Side-chain changes in a minibinder against an Rv0428c-like SH3 domain protein

The target was the histone acetyltransferase Rv0428c-like SH3 domain-containing protein.

Target sequence, possibly a single domain of the protein: MPPRQFLLTAEPGIRVVVRYRIDDGLTDALGYLLDTSDNSCTVRTRTSDVEIPLAMVIAAKEVPPPPPRRQSVRHAGGSLPPA

Starting minibinder sequence: SIVREILRLLKDGPEGKRAILKLFEIMREEGVSEDDIKDIANFLLRMAKMGWSAFEIIRVVVQYLREDAANVSKRAARRIAARLRRLYPHHNFN

In silico complex, binder last:
Amino acid sequence: MPPRQFLLTAEPGIRVVVRYRIDDGLTDALGYLLDTSDNSCTVRTRTSDVEIPLAMVIAAKEVPPPPPRRQSVRHAGGSLPPA
Amino acid sequence: SIVREILRLLKDGPEGKRAILKLFEIMREEGVSEDDIKDIANFLLRMAKMGWSAFEIIRVVVQYLREDAANVSKRAARRIAARLRRLYPHHNFN
């Protein structure tokens, strides 16, 4: 399916990866599709909401759910170590 | 193993399959835990079952490591992406 048609017809809230053009090449947004208008879509990533012009989109696909978050093992009496 | 199943399902030629193997090698070298690698392998397997190409899968995993993986440090995620970018410069890993 063409990426524009996919983004325009997708249900809000599905998990997507959107590959799009920026000044310095190509990049991806991985997250939840919040909305799509005639000229842009918004993807909620872990760090931000990314508004992407549909004209810049190269590819878009629904992504399966992420792995379940595993409870980190805590060390006794200390901070959680970095992964 | 899960990785063997991924390779069997991929329709890619040898170069894409080797890139999948390289991804797992790099993740281990950069300190991603075996439990997280197993979870990522199952995630990759689901995309392989959906008919995705090897490099499409690798791009999603790189972004997952940067954006979603709670137990992978940002530094490890950036180093994994950078190493893959050097090995496969035409596939636009950012």

Every structure and outcome described here was predicted by computation, and none was measured.

The first variant made the change N92→Y in a loop near the binder's C-terminus, and predicted affinity increased greatly. Asparagine had rested against target L26. Tyrosine kept that contact and also reached the neighboring target G25. Glycine leaves the backbone exposed, so a broad, flat ring may have covered this patch better than a small amide could. This variant became the current lead.

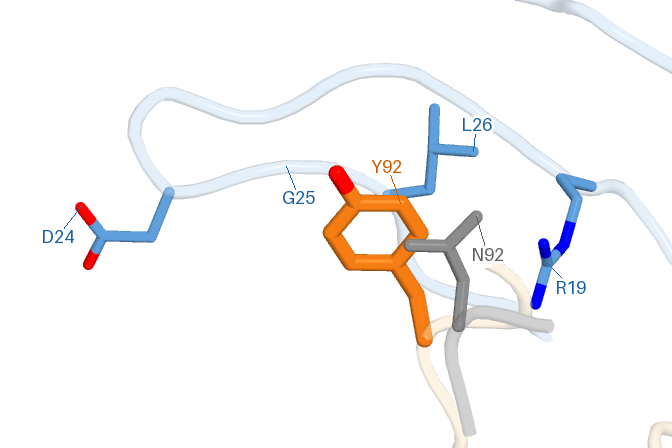
Binder change N92→Y near target R19, D24, G25 and L26, with the old side chain in gray, the new one in orange and target residues in blue. Dashes in these pictures mark polar contacts in a single prediction; the discussion ignores those that don't recur across predictions.

Two changes came together next, W52→F in the loop between binder helices 3 and 4 and D68→E in helix 4, and the variant ranked better. Phenylalanine kept tryptophan's contacts with target K61 and V63 but no longer reached V17, and binder F43 lost touch with target V63. Glutamate retained aspartate's salt bridge to target R15 and the backbone hydrogen bond to target R69, while adding contact with target R46. Its extra reach may have helped, but the gain could not be assigned to either change alone. Both were carried forward.

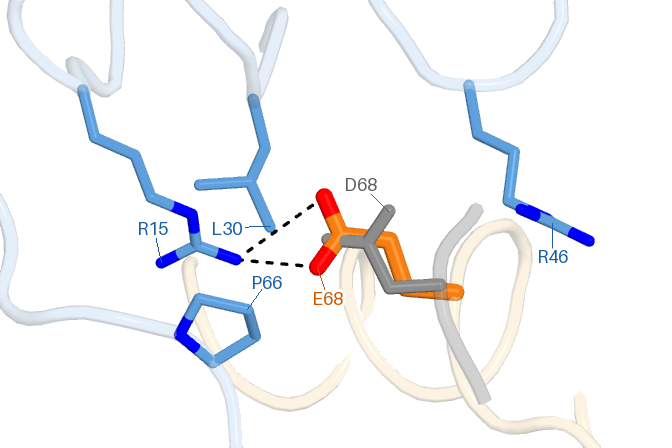
Binder change D68→E, shown with target R15, L30, R46 and P66.

The change E68→T in helix 4 was strongly disfavored by the calculation. Threonine lost both the salt bridge to target R15 and the backbone hydrogen bond to target R69, and it only grazed target R46. Elsewhere, binder E67 gained a backbone hydrogen bond to target R46, while binder D35 lost one to target R70. A short, neutral side chain cannot supply the charge that pairs with arginine, which probably accounted for much of the loss. The current lead kept E68.

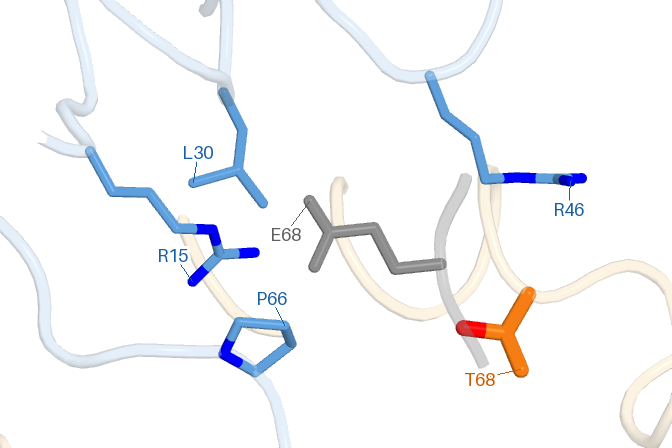
Binder change E68→T beside target R15, L30, R46 and P66.

In helix 3, M50→I left predicted affinity essentially unchanged. Methionine and isoleucine both lay against target P64, in a proline-rich loop. The proline ring apparently accepted a branched hydrophobic neighbor as readily as a flexible one, and M50 stayed.

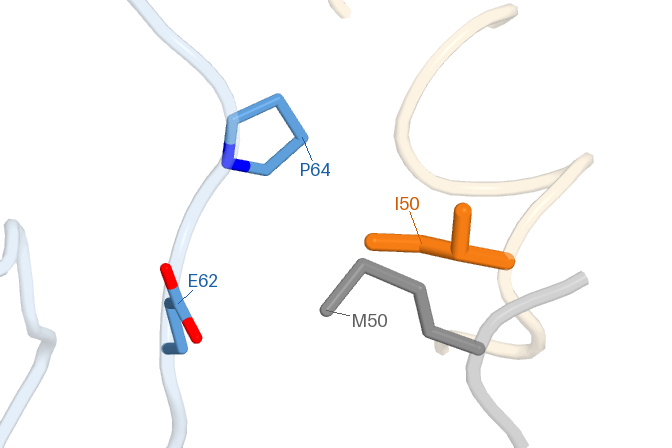
Binder change M50→I next to target E62 and P64.

One turn back along the same helix, M47→L ranked about level with the current lead. Leucine took over methionine's contact with target P64. The two are similar in size and both nonpolar, so this contact seemed to have no special need for methionine's sulfur. The change was not kept.

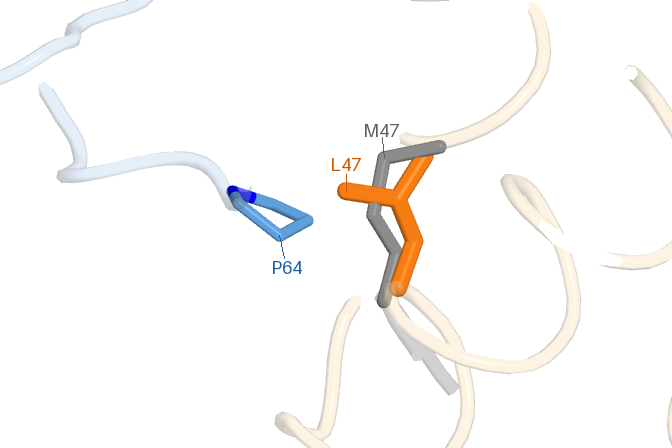
Binder change M47→L alongside target P64.

The change Q63→R in helix 4 was predicted to stabilize the complex. In the current lead, glutamine had touched target D28 and L30, both in a strand. Arginine held those contacts and formed a hydrogen bond to the D28 backbone. Placing a positive charge near that acidic residue may also have helped, although no salt bridge was modelled. The gain came despite the loss of hydrogen bonds from binder D35 to target R70 and from binder E67 to target T47, and of binder R59's contact with target D28. R63 joined the current lead.

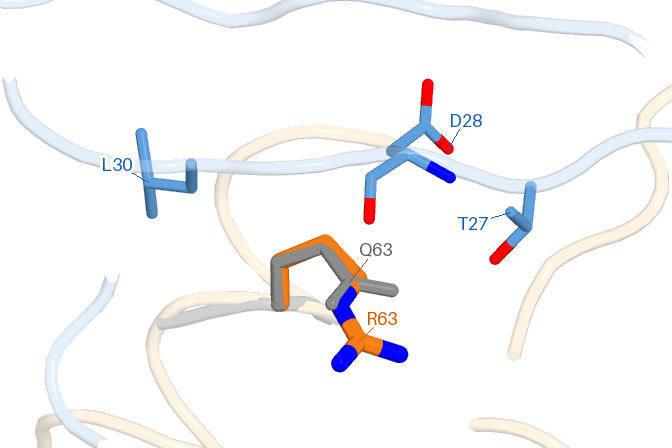
Binder change Q63→R with target T27, D28 and L30.

Also in helix 4, R59→W had a neutral predicted effect. The binder's arginine had lain against target R19, bringing like charges close together. Tryptophan kept the contact without the charge and also touched target A59. Meanwhile, binder R63 gained a hydrogen bond to target T27 and stopped packing against target D28. Removing an apparent repulsion brought no net benefit, suggesting that it had cost little. The current lead retained R59.

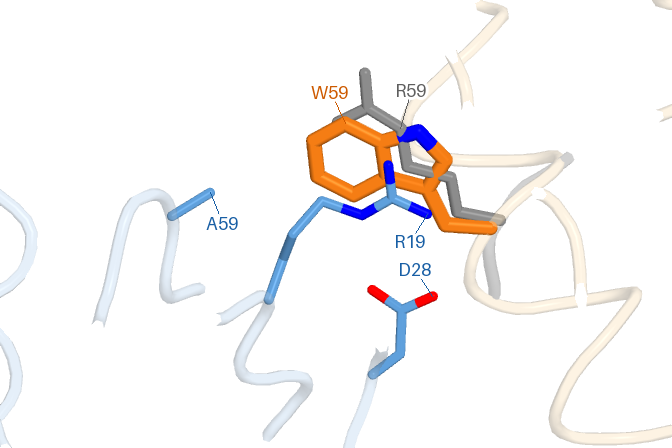
Binder change R59→W among target R19, D28 and A59.

With D39→I in helix 3, predicted affinity decreased. Aspartate had formed a salt bridge with target R70, whereas isoleucine settled against target P67. Binder E68 also lost its contact with target L30 and its backbone hydrogen bond to target R69. A nonpolar contact with proline seemed a poor trade for a charge pair on this arginine-bearing loop, and D39 was kept.

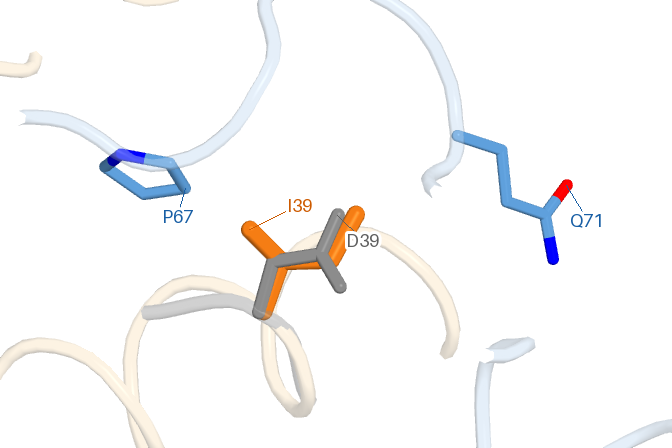
Binder change D39→I near target P67 and Q71, with the old binder superimposed on the new pose.

The variant carrying M50→D in helix 3 ranked about the same as the current lead. Methionine had rested on target P64, which the shorter, charged aspartate only brushed. Together with the isoleucine result, this suggested that position 50 contributed little, perhaps because binder F43, R46 and M47 also lay against that proline. Methionine remained in place.

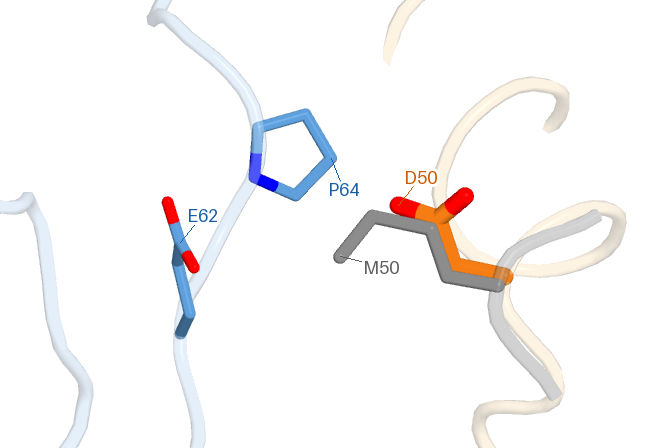
Binder change M50→D, shown with target E62 and P64.

The C-terminal loop changes Y92→N and N94→Q were made together, and their predicted effect was negative. Asparagine at 92 still touched target L26 and formed a hydrogen bond to target R19, but it no longer covered G25. Glutamine at 94 kept the hydrogen bond to the target L26 backbone, while the one to target T27 gave way to simple packing. Gains elsewhere, including a salt bridge between binder R59 and target D28, did not compensate. Losing the tyrosine was a likely cause, given its effect alone in the first variant, though a contribution from Q94 could not be excluded. Neither change was adopted.

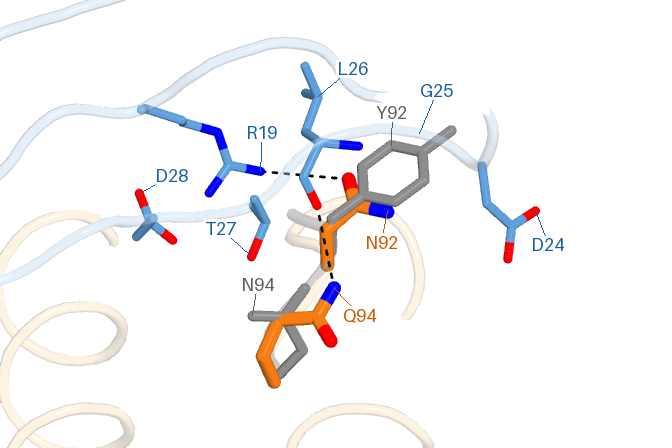
Binder changes Y92→N and N94→Q with target R19 and the stretch from D24 to D28.

The calculation was indifferent to D35→E in helix 3. Aspartate had touched target R70, and the longer glutamate added a salt bridge to it. Binder D39 already paired with that arginine, so another acidic partner may have had little to offer. The current lead kept D35.

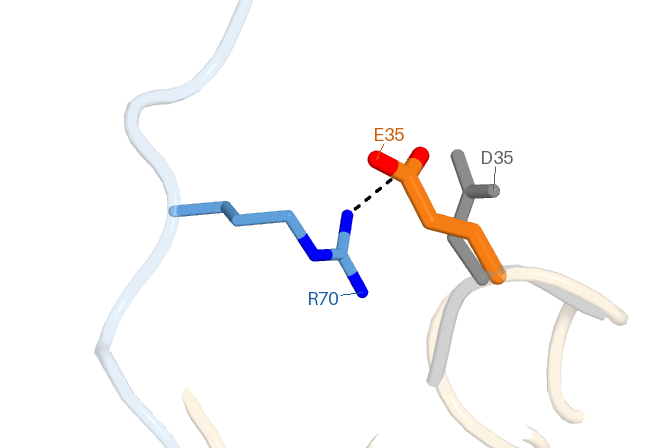
Binder change D35→E beside target R70.

Predicted affinity held steady with R63→K in helix 4. Lysine reproduced arginine's hydrogen bond to the target D28 backbone and its contacts with target D28 and L30. Elsewhere, binder R59 and E67 gained packing contacts, and binder N94 lost its hydrogen bond to target L26. The position appeared to suit a long, positively charged side chain of either kind. R63 was retained.

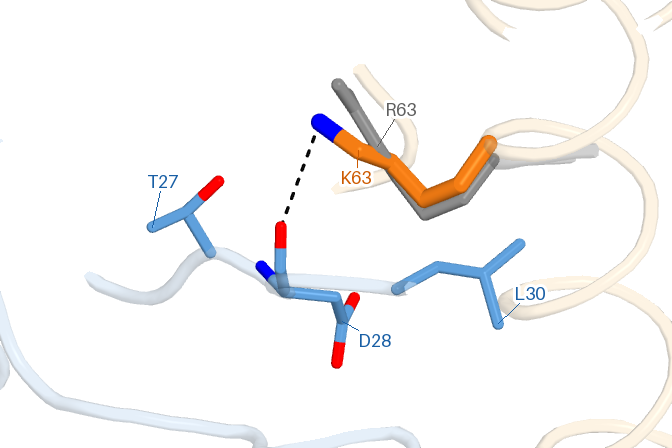
Binder change R63→K near target T27, D28 and L30.

A variant combining the loop change F52→A with R59→D in helix 4 ranked far worse. In the current lead, F52 had lain against target K61 and V63, and binder R59 against target R19. The variant could not be placed reliably on the target, so its new contacts were unknown. Shortening both side chains plausibly removed useful packing, but this pairing could not show which change mattered more. Both were discarded.

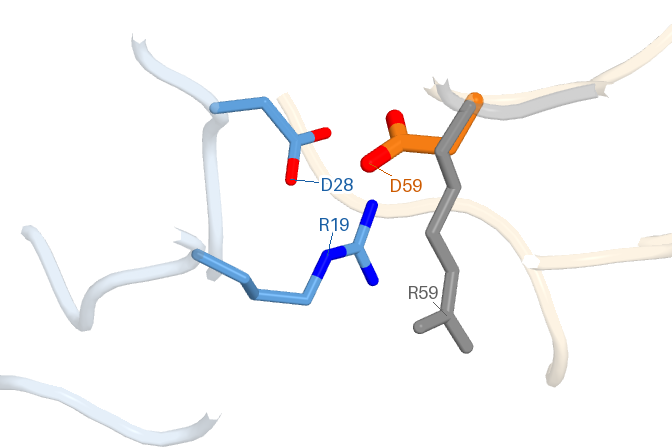
Binder change R59→D with target R19 and D28, the variant being overlaid on the earlier design's pose.

Pairing F52→W in the loop with E67→D in helix 4 made no appreciable difference to the ranking. Tryptophan again reached target V17 as well as K61 and V63, and binder F43 regained its contact with target V63. Binder E67 had only skimmed target L30, T45, R46 and T47, and aspartate skimmed R46 alone. Unless the changes offset each other, either ring served at 52 and position 67 was peripheral. The current lead was unchanged.

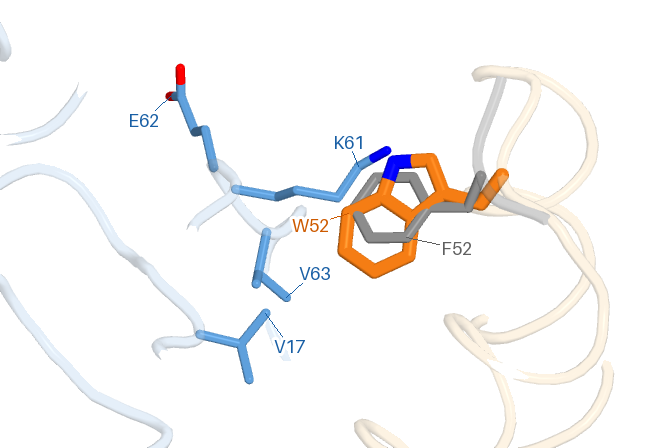
Binder change F52→W among target V17, K61, E62 and V63.

On its own, R59→D was predicted to destabilize the complex severely. Aspartate replaced the like-charge pairing with a salt bridge to target R19, which would ordinarily look attractive. However, the packing against R19 disappeared, as did binder H91's backbone hydrogen bond to it, binder Y92's contact with target G25 and binder E56's packing against target K61. Since tryptophan had been tolerated here, bulk probably mattered more than complementary charge. This change could also have sufficed to explain the result of its pairing with F52→A. R59 stayed.

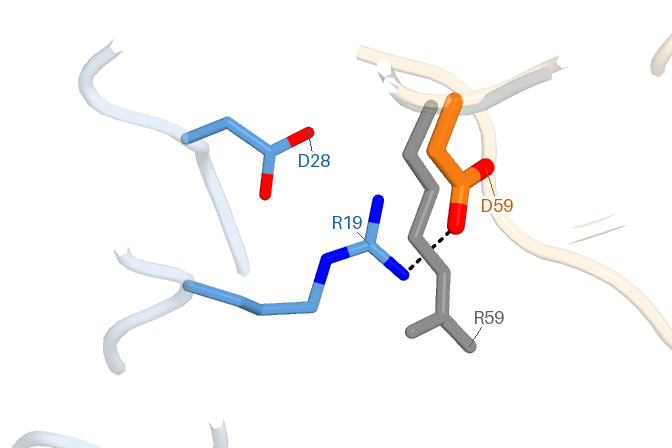
Binder change R59→D next to target R19 and D28.

The loop change F52→L was neither favored nor disfavored. Leucine kept the contact with target K61 but lost target V63, while binder M50 gained contacts with target E62 and V63. The neighboring methionine may have filled in for the missing ring, so an aromatic residue did not appear essential. F52 remained in the current lead.

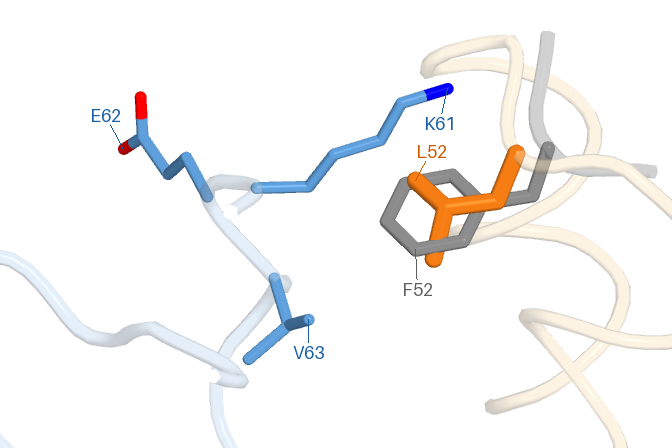
Binder change F52→L alongside target K61, E62 and V63.

The helix 4 change E68→T was tried again, now with binder R63 present, and predicted affinity decreased. Glutamate's salt bridge to target R15, contact with target L30 and backbone hydrogen bond to target R69 were replaced by packing against target R46. New contacts from binder R59 to target D28 and from binder Y64 to target P66 did not make up the difference. The penalty was smaller than before, but its recurrence supported a role for the acidic side chain. E68 was kept.

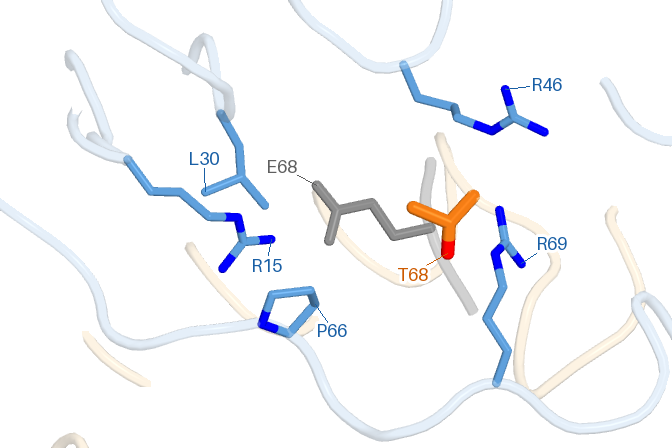
Binder change E68→T with target R15, L30, R46, P66 and R69.

The best design overall carried W52→F, Q63→R, D68→E and N92→Y. It ranked far better than the starting design, and its interface was predicted with confidence.

Final minibinder sequence: SIVREILRLLKDGPEGKRAILKLFEIMREEGVSEDDIKDIANFLLRMAKMGFSAFEIIRVVVRYLREEAANVSKRAARRIAARLRRLYPHHYFN

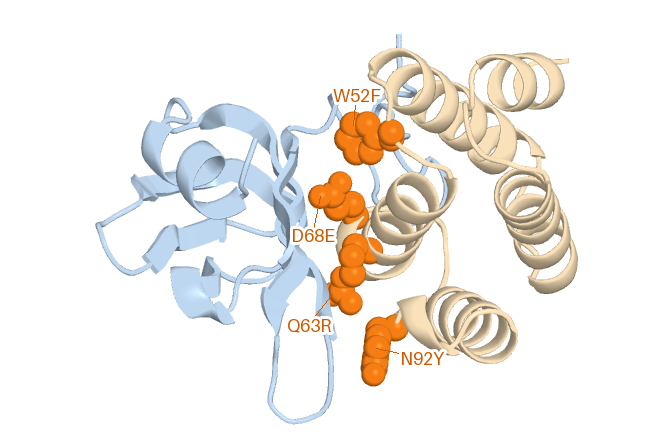
The whole final complex, with the target in pale blue, the binder in pale orange and side chains that differ from the start as orange spheres.

The predictions favored a binder that met the target's arginines R15 and R70 with acidic side chains, at binder positions 68 and 39 respectively. They also favored a tyrosine at binder position 92 covering target G25 and L26, a long basic residue at 63 beside target D28 and L30, and a bulky one such as arginine or tryptophan at 59 against target R19.

Around these positions, binder F43, M47, F52, V60 and Y64 supplied nonpolar contacts with the target's strands and proline-rich loop, and binder E56 paired with target K61, although positions 43, 56, 60 and 64 were never varied. Leucine served about equally well at 47 and 52, as did glutamate at 35, and position 50 tolerated even aspartate. The choices to avoid, according to the predictions, were threonine at 68, isoleucine at 39, asparagine in place of the tyrosine at 92, and aspartate at 59, even though that aspartate formed a salt bridge.